# Mutating a helical minibinder against an Alicyclobacillus DUF2564 protein

This site on the DUF2564 family protein from Alicyclobacillus poses a problem of mixed chemistry. A helix lined with acidic and amide side chains runs into a loop where a phenylalanine sits between two nearby arginines, so a binder has to accommodate both charges and an aromatic ring. All structures and effects here come from computation and interface scoring, with no experimental measurement.

Target sequence: MPDEPTSMQAQSNLGEAQDSVHKARRAVHQALSNTTETAVLQAENALLKAQNAVSAIADRRMQPAVEEIRNELASVQDQFNQVRFQRPTNG

Starting binder, an 83-residue minibinder: SLRREIRILKIIFFAKQGIVAPYRRRIRRLQRLAREAEAEGDEERGRRLREEVARIRRIITRIAQLQEIIYHRVRRLAAELDN

Each variant is built on the running best and compared with it. Mutations are always in the binder, and target residues are identified as such.

## Asparagine in place of His72

This variant is superior by the score and becomes the running best. Position 72 lies on the binder's second helix, and neither side chain touches the target steadily, so the contacts do not explain the gain.

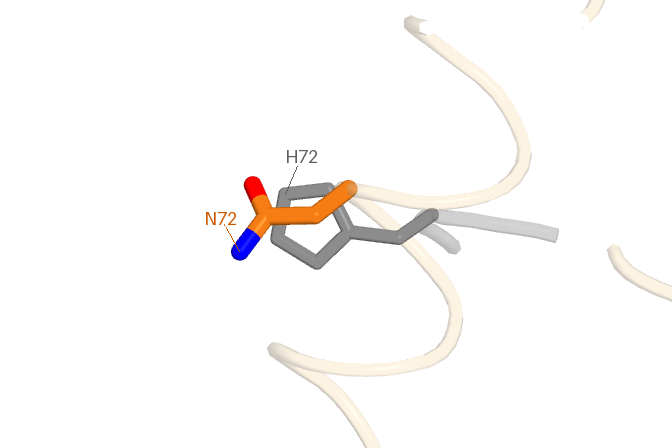
Asparagine in place of His72, with the old side chain gray and the new one orange; target residues, blue in these close-ups, are too distant to appear here. These views use one predicted model apiece and draw its polar contacts as dashes; a bond that most other predictions lack is treated as absent in the text.

## Tyrosine in place of Arg28, glutamine in place of Glu68, serine in place of Arg75

The score is essentially unchanged, and the running best stays. Tyr28, on the first helix, rests against target Asn71 as the arginine did. On the second helix, Gln68 turns a salt bridge with target Arg84 into a hydrogen bond, while Ser75 removes a positive charge close to target Arg87. A weaker pairing and a relieved repulsion may cancel.

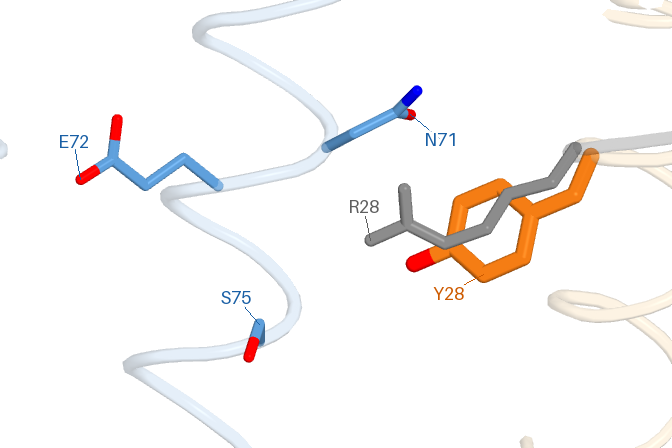
Tyrosine in place of Arg28, with target Asn71, Glu72 and Ser75.

## Arginine in place of Glu68

The mutation is predicted to destabilize the complex and is dropped. Glu68 pairs with target Arg84, whereas Arg68 finds no steady partner, and binder Phe14 also loses contact with target Asn81. The likely cause is that a positive side chain now stands where an acid complemented the target's charge.

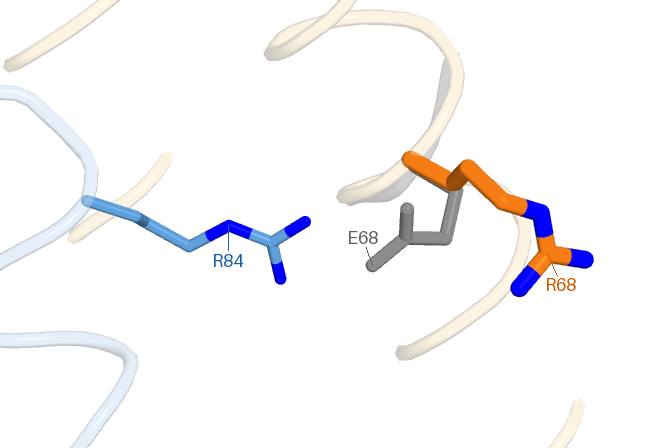
Arginine in place of Glu68, with target Arg84.

## Glutamine in place of Glu68, glutamate in place of Tyr71

This pair is far inferior by the score, and no reliable binding pose emerges. In the running best, Tyr71 on the second helix lies against target Arg84 and Phe85. Since an earlier variant accommodates Gln68, suspicion falls on exchanging that broad ring for a small, charged group.

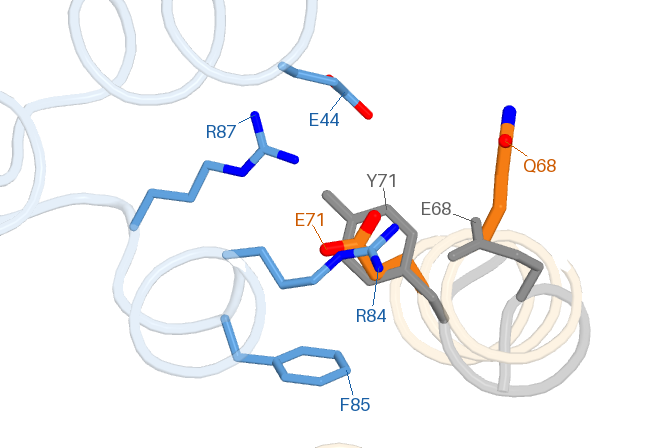
Glutamate in place of Tyr71 and glutamine in place of Glu68, overlaid on the earlier pose with target Glu44, Arg84, Phe85 and Arg87.

## Alanine in place of Pro22 and Ile27, aspartate in place of Glu68

The prediction is a strongly destabilized complex. Asp68 keeps the salt bridge to target Arg84, but the binder shifts and its Phe14 leaves target Asn81. Pro22 has no steady target contact, and Ile27 only grazes target Asn71, a touch that alanine loses. Replacing a proline might reshape the first helix, though no single mutation can be blamed.

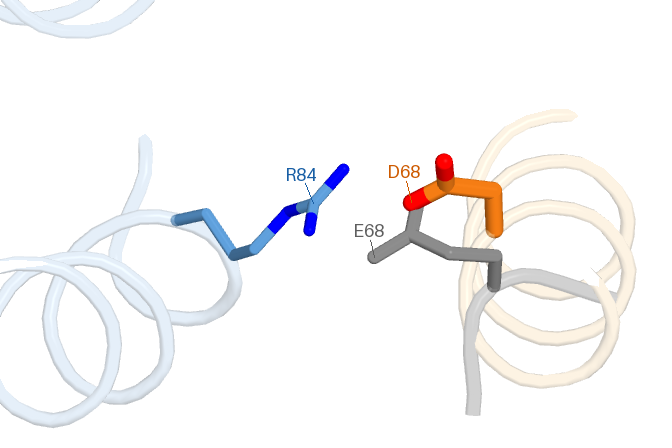
Aspartate in place of Glu68, with target Arg84.

## Leucine in place of Phe13, aspartate in place of Gln31, alanine in place of Arg75

By the score this variant is much inferior, with no dependable placement on the target. It disturbs both ends of the interface: Phe13 on the first helix packs against target Asn81 and Phe85, while Gln31 touches target Glu67 and hydrogen-bonds to target Asn71. Leucine lacks the ring, and aspartate could repel that glutamate. Any relief from removing Arg75 near target Arg87 is not enough.

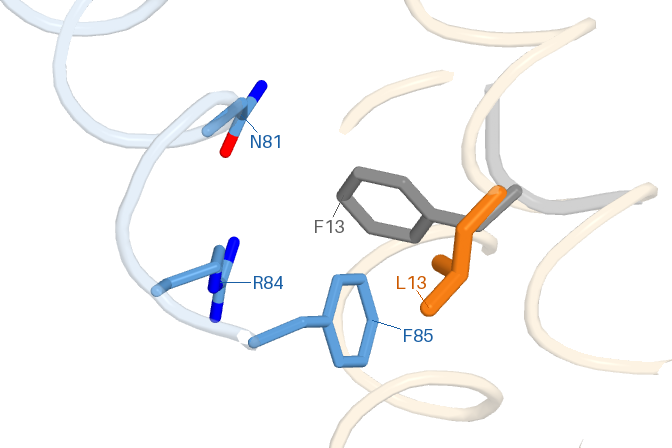
Leucine in place of Phe13, overlaid on the earlier pose with target Asn81, Arg84 and Phe85.

## Isoleucine in place of Phe13

This one mutation is predicted to destabilize the complex severely, leaving the pose uncertain. Isoleucine is hydrophobic too, so a greasy side chain alone does not suffice. The flat phenyl ring probably covers target Asn81 and Phe85 in a way that a shorter, branched chain cannot.

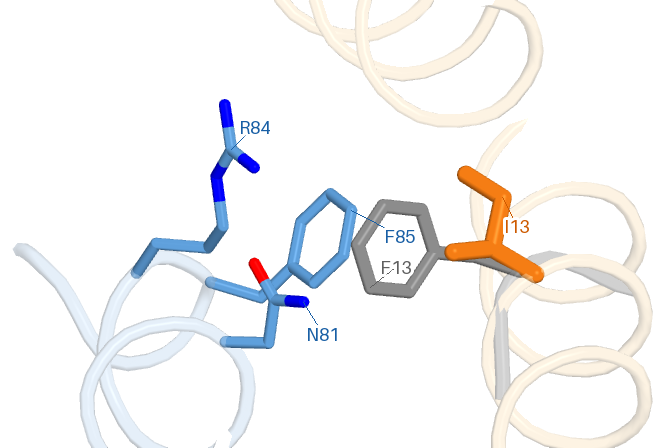
Isoleucine in place of Phe13, overlaid on the earlier pose with target Asn81, Arg84 and Phe85.

## Isoleucine in place of Phe13, alanine in place of Arg75

The result is far inferior by the score, again without a trustworthy pose. Taking a like charge away from target Arg87 does not make up for Ile13, which causes a large loss by itself.

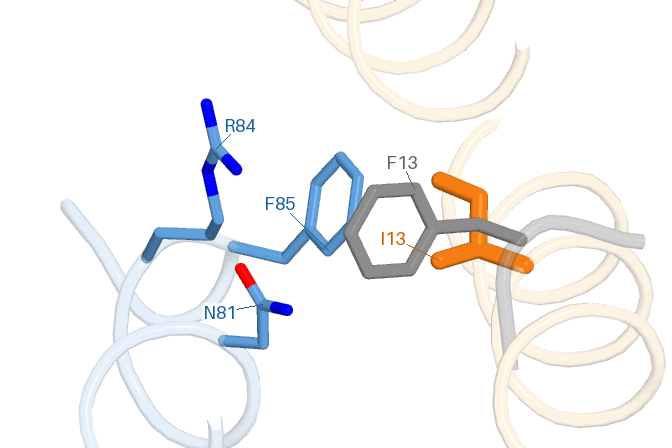
The Ile13 mutation of this pair, overlaid on the earlier pose with target Asn81, Arg84 and Phe85.

## Histidine in place of Phe13 and Arg57, alanine in place of Arg24

Together these are predicted to destabilize the complex greatly, and the binder cannot be placed with confidence. Histidine keeps a ring at position 13, but a smaller, more polar one. Alanine removes the first-helix arginine that packs on target Ala74 and pairs with target Asp78. Either could outweigh any benefit of removing Arg57, on the second helix, from beside target Arg70.

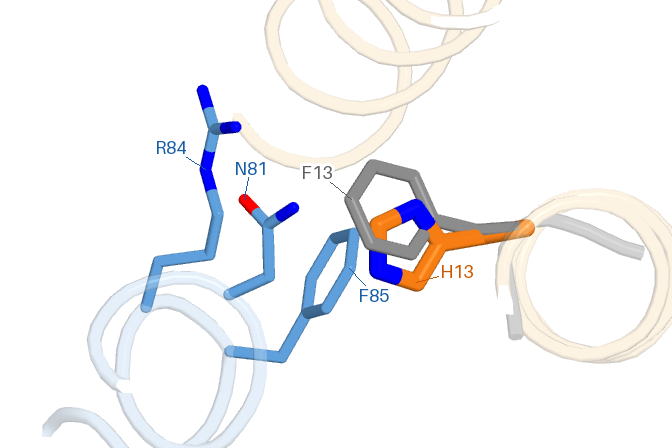
Histidine in place of Phe13, overlaid on the earlier pose with target Asn81, Arg84 and Phe85.

## Leucine in place of Lys10, histidine in place of Gln31, threonine in place of Val74

The score rates this variant far inferior, and its pose is unresolved. Lys10 and Val74 reach target Phe85 from the first and second helices respectively. Leucine shortens one side chain and threonine makes the other polar, while His31 replaces the amide that bonds to target Asn71. Their effects cannot be separated.

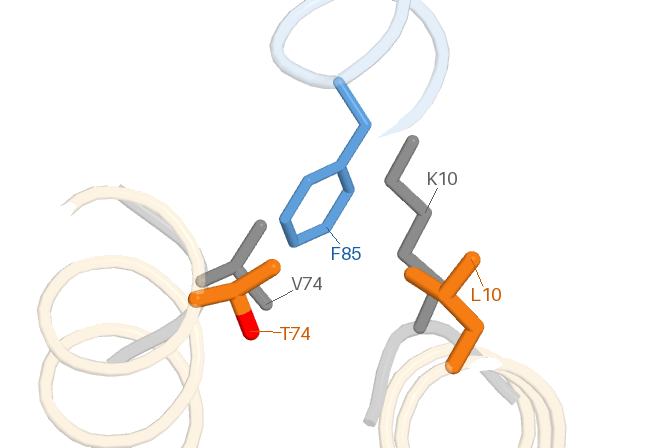
Leucine in place of Lys10 and threonine in place of Val74, overlaid on the earlier pose with target Phe85.

## Glutamate in place of Ala21, tryptophan in place of Arg50

This pair is predicted to stabilize the complex and is carried forward. On the second helix, Trp50 gives up arginine's salt bridge with target Glu67 and packs against that residue and target Met62. The target glutamate also loses binder Arg35 as a partner, but gains a salt bridge from Arg57 and a hydrogen bond from Gln31. Position 21 has no steady target contact either way. The new packing may help, but tryptophan's share is not isolated.

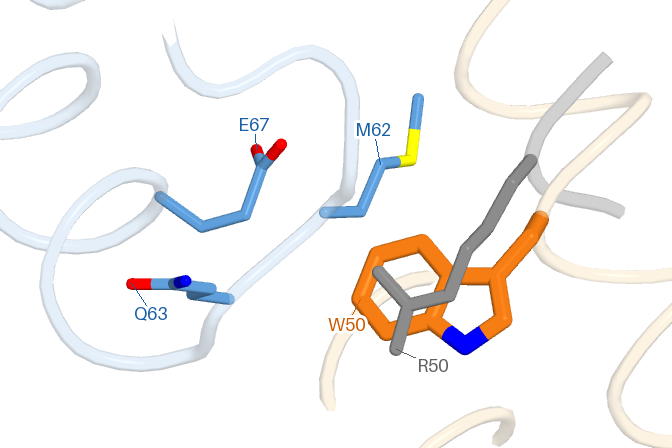
Tryptophan in place of Arg50, with target Met62, Gln63 and Glu67.

## Leucine in place of Phe13, glycine in place of Ala54, lysine in place of Tyr71

A large destabilization is predicted, with no credible pose. Both Phe13 and Tyr71 normally pack against target Phe85, and this variant removes both rings. Position 54 makes no steady target contact, though glycine could loosen the second helix.

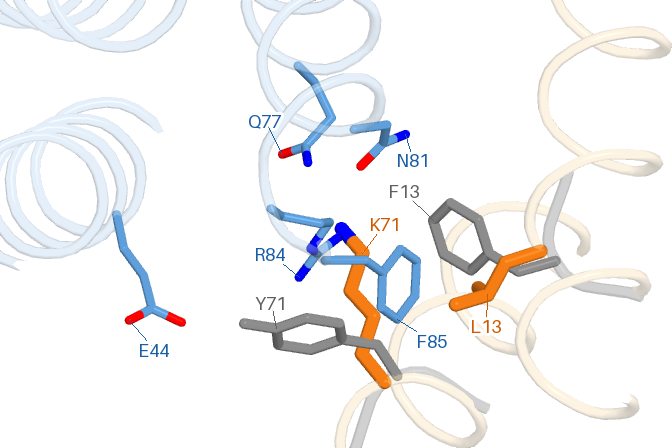
Lysine in place of Tyr71 and leucine in place of Phe13, overlaid on the earlier pose with target Glu44, Gln77, Asn81, Arg84 and Phe85.

## Leucine in place of Phe13, serine in place of Ile27, phenylalanine in place of Gln31

This combination is markedly inferior by the score and yields no reliable pose. Besides the ring at position 13, it removes Gln31's hydrogen bonds to target Glu67 and Asn71, which a phenyl group cannot make. Ile27 only brushes the target, so it seems the least likely culprit.

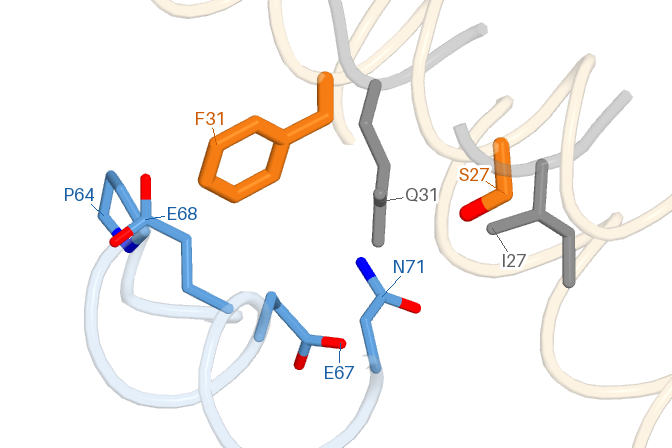
Phenylalanine in place of Gln31 and serine in place of Ile27, with target Pro64, Glu67, Glu68 and Asn71.

## Arginine in place of Tyr71

On its own, this mutation is predicted to destabilize the complex sharply, and the pose becomes uncertain. Arginine could repel target Arg84, but the variant with glutamate here also fares badly. The common factor is probably the loss of tyrosine's fit against target Arg84 and Phe85.

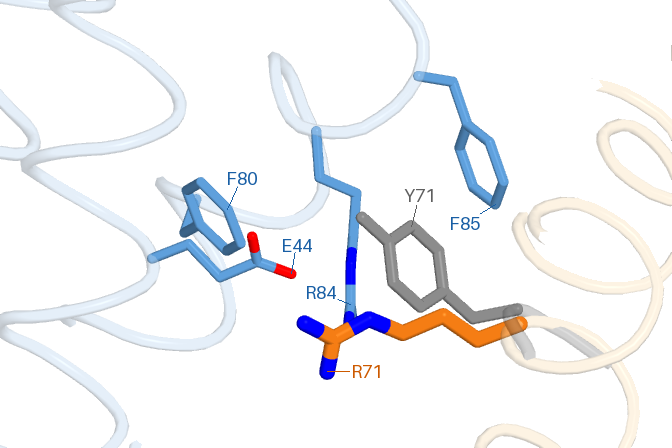
Arginine in place of Tyr71, overlaid on the earlier pose with target Glu44, Phe80, Arg84 and Phe85.

## Isoleucine in place of Gln17 and Arg24, aspartate in place of Glu68

The variant is about level by the score and is not kept. Gln17's hydrogen bonds to target Asp78 and Asn81 give way to packing on target Asn81 and Gln82. Ile24 loses the salt bridge to target Asp78 but lies against target Asn71, Ala74 and Ser75. Asp68 still pairs with target Arg84, and binder Arg28 gains a salt bridge with the target's own Glu68. The new contacts appear to offset the lost ones, and aspartate is evidently tolerable at binder position 68 in this setting.

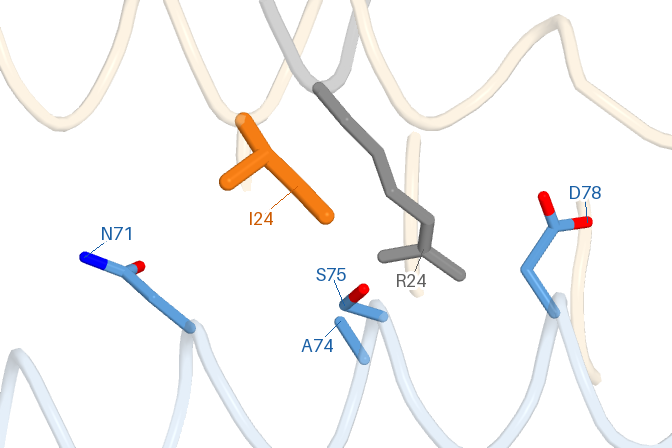
Isoleucine in place of Arg24, with target Asn71, Ala74, Ser75 and Asp78.

## Tyrosine in place of Arg3, glutamine in place of Arg57, tryptophan in place of Tyr71

These mutations leave the design far inferior by the score, with no settled pose. Tryptophan is aromatic but may be too bulky for tyrosine's place against target Arg84 and Phe85. Gln57 also forfeits the salt bridge to target Glu67, and Arg3 has no steady contact to lose, so the cause remains uncertain.

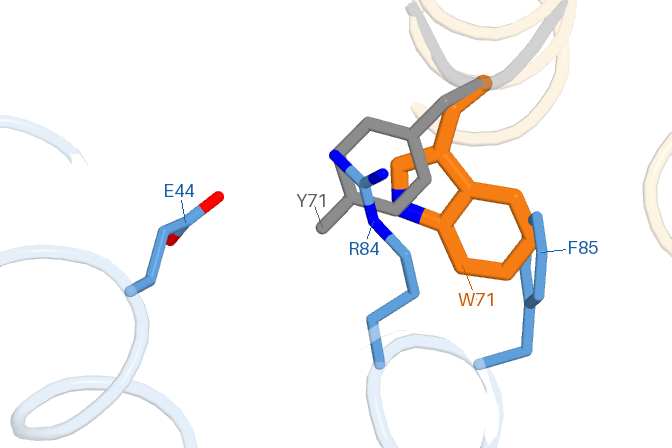
Tryptophan in place of Tyr71, overlaid on the earlier pose with target Glu44, Arg84 and Phe85.

## Isoleucine in place of Lys10

The complex is predicted to be heavily destabilized, and no convincing pose remains. Lysine's long, flexible carbon chain can lie along target Phe85 while its charge stays in water. Isoleucine, like the leucine tried earlier, is shorter and branched, and probably cannot reproduce that fit.

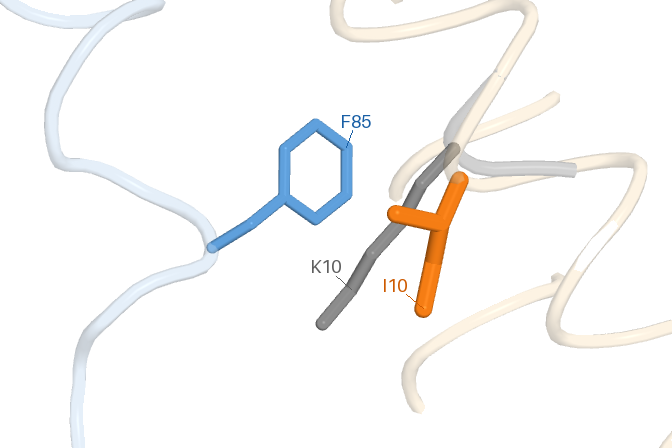
Isoleucine in place of Lys10, overlaid on the earlier pose with target Phe85.

## Arginine in place of Gly18, Trp50 and Ile69

This variant is superior by the score and takes over as the running best. The restored Arg50 keeps tryptophan's contact with target Met62 and forms a salt bridge to target Glu67. That glutamate regains binder Arg35 and loses its bonds to Gln31 and Arg57. Arg18 and Arg69, like the residues they replace, make no steady target contact. They might act through helix stability or overall charge, but the credit cannot be divided.

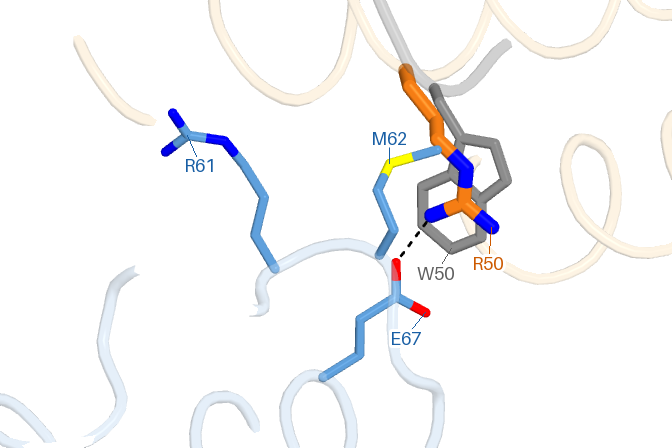
Arginine in place of Trp50, with target Arg61, Met62 and Glu67.

## What the target asks of a binder

That last variant is the best overall, far superior to the start by the score and with a confidently predicted interface. It carries Arg18, Glu21, Arg69 and Asn72, with position 50 back to arginine. None of the four touches the target steadily, so direct contacts do not account for their value.

Final binder: SLRREIRILKIIFFAKQRIVEPYRRRIRRLQRLAREAEAEGDEERGRRLREEVARIRRIITRIAQLQERIYNRVRRLAAELDN

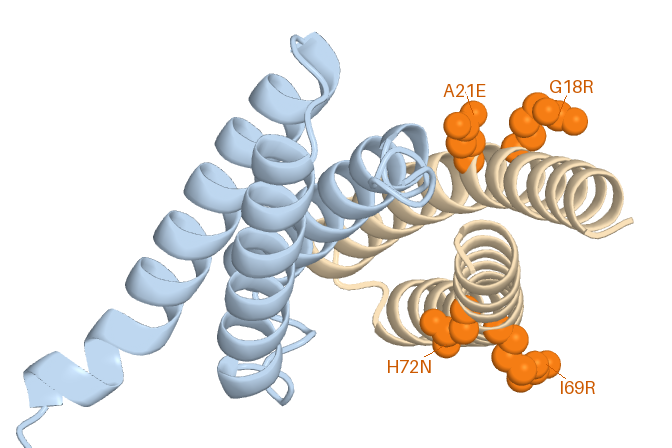
The final complex, with the target pale blue, the binder pale orange and side chains that differ from the start as orange spheres.

The predictions favor preserving the cluster around target Phe85: binder Lys10, Phe13, Phe14, Tyr71 and Val74. Single mutations give the clearest support for a long chain at position 10, phenylalanine at 13 and tyrosine at 71. Opposite target Arg84, they favor an acid at binder position 68, with glutamine tolerated in one combination.

Along the target's helix, binder Gln17 and Arg24 engage target Asp78, although a variant with isoleucine at both scores similarly. Farther along, the favored arrangement has binder Gln31 bonding to target Asn71, and binder Arg35 and Arg50 pairing with target Glu67. Gln31 is only ever replaced alongside other mutations, so its importance is less certain.

The predictions argue against branched aliphatic replacements at binder positions 10 and 13, giving up Tyr71, and placing a positive charge at 68.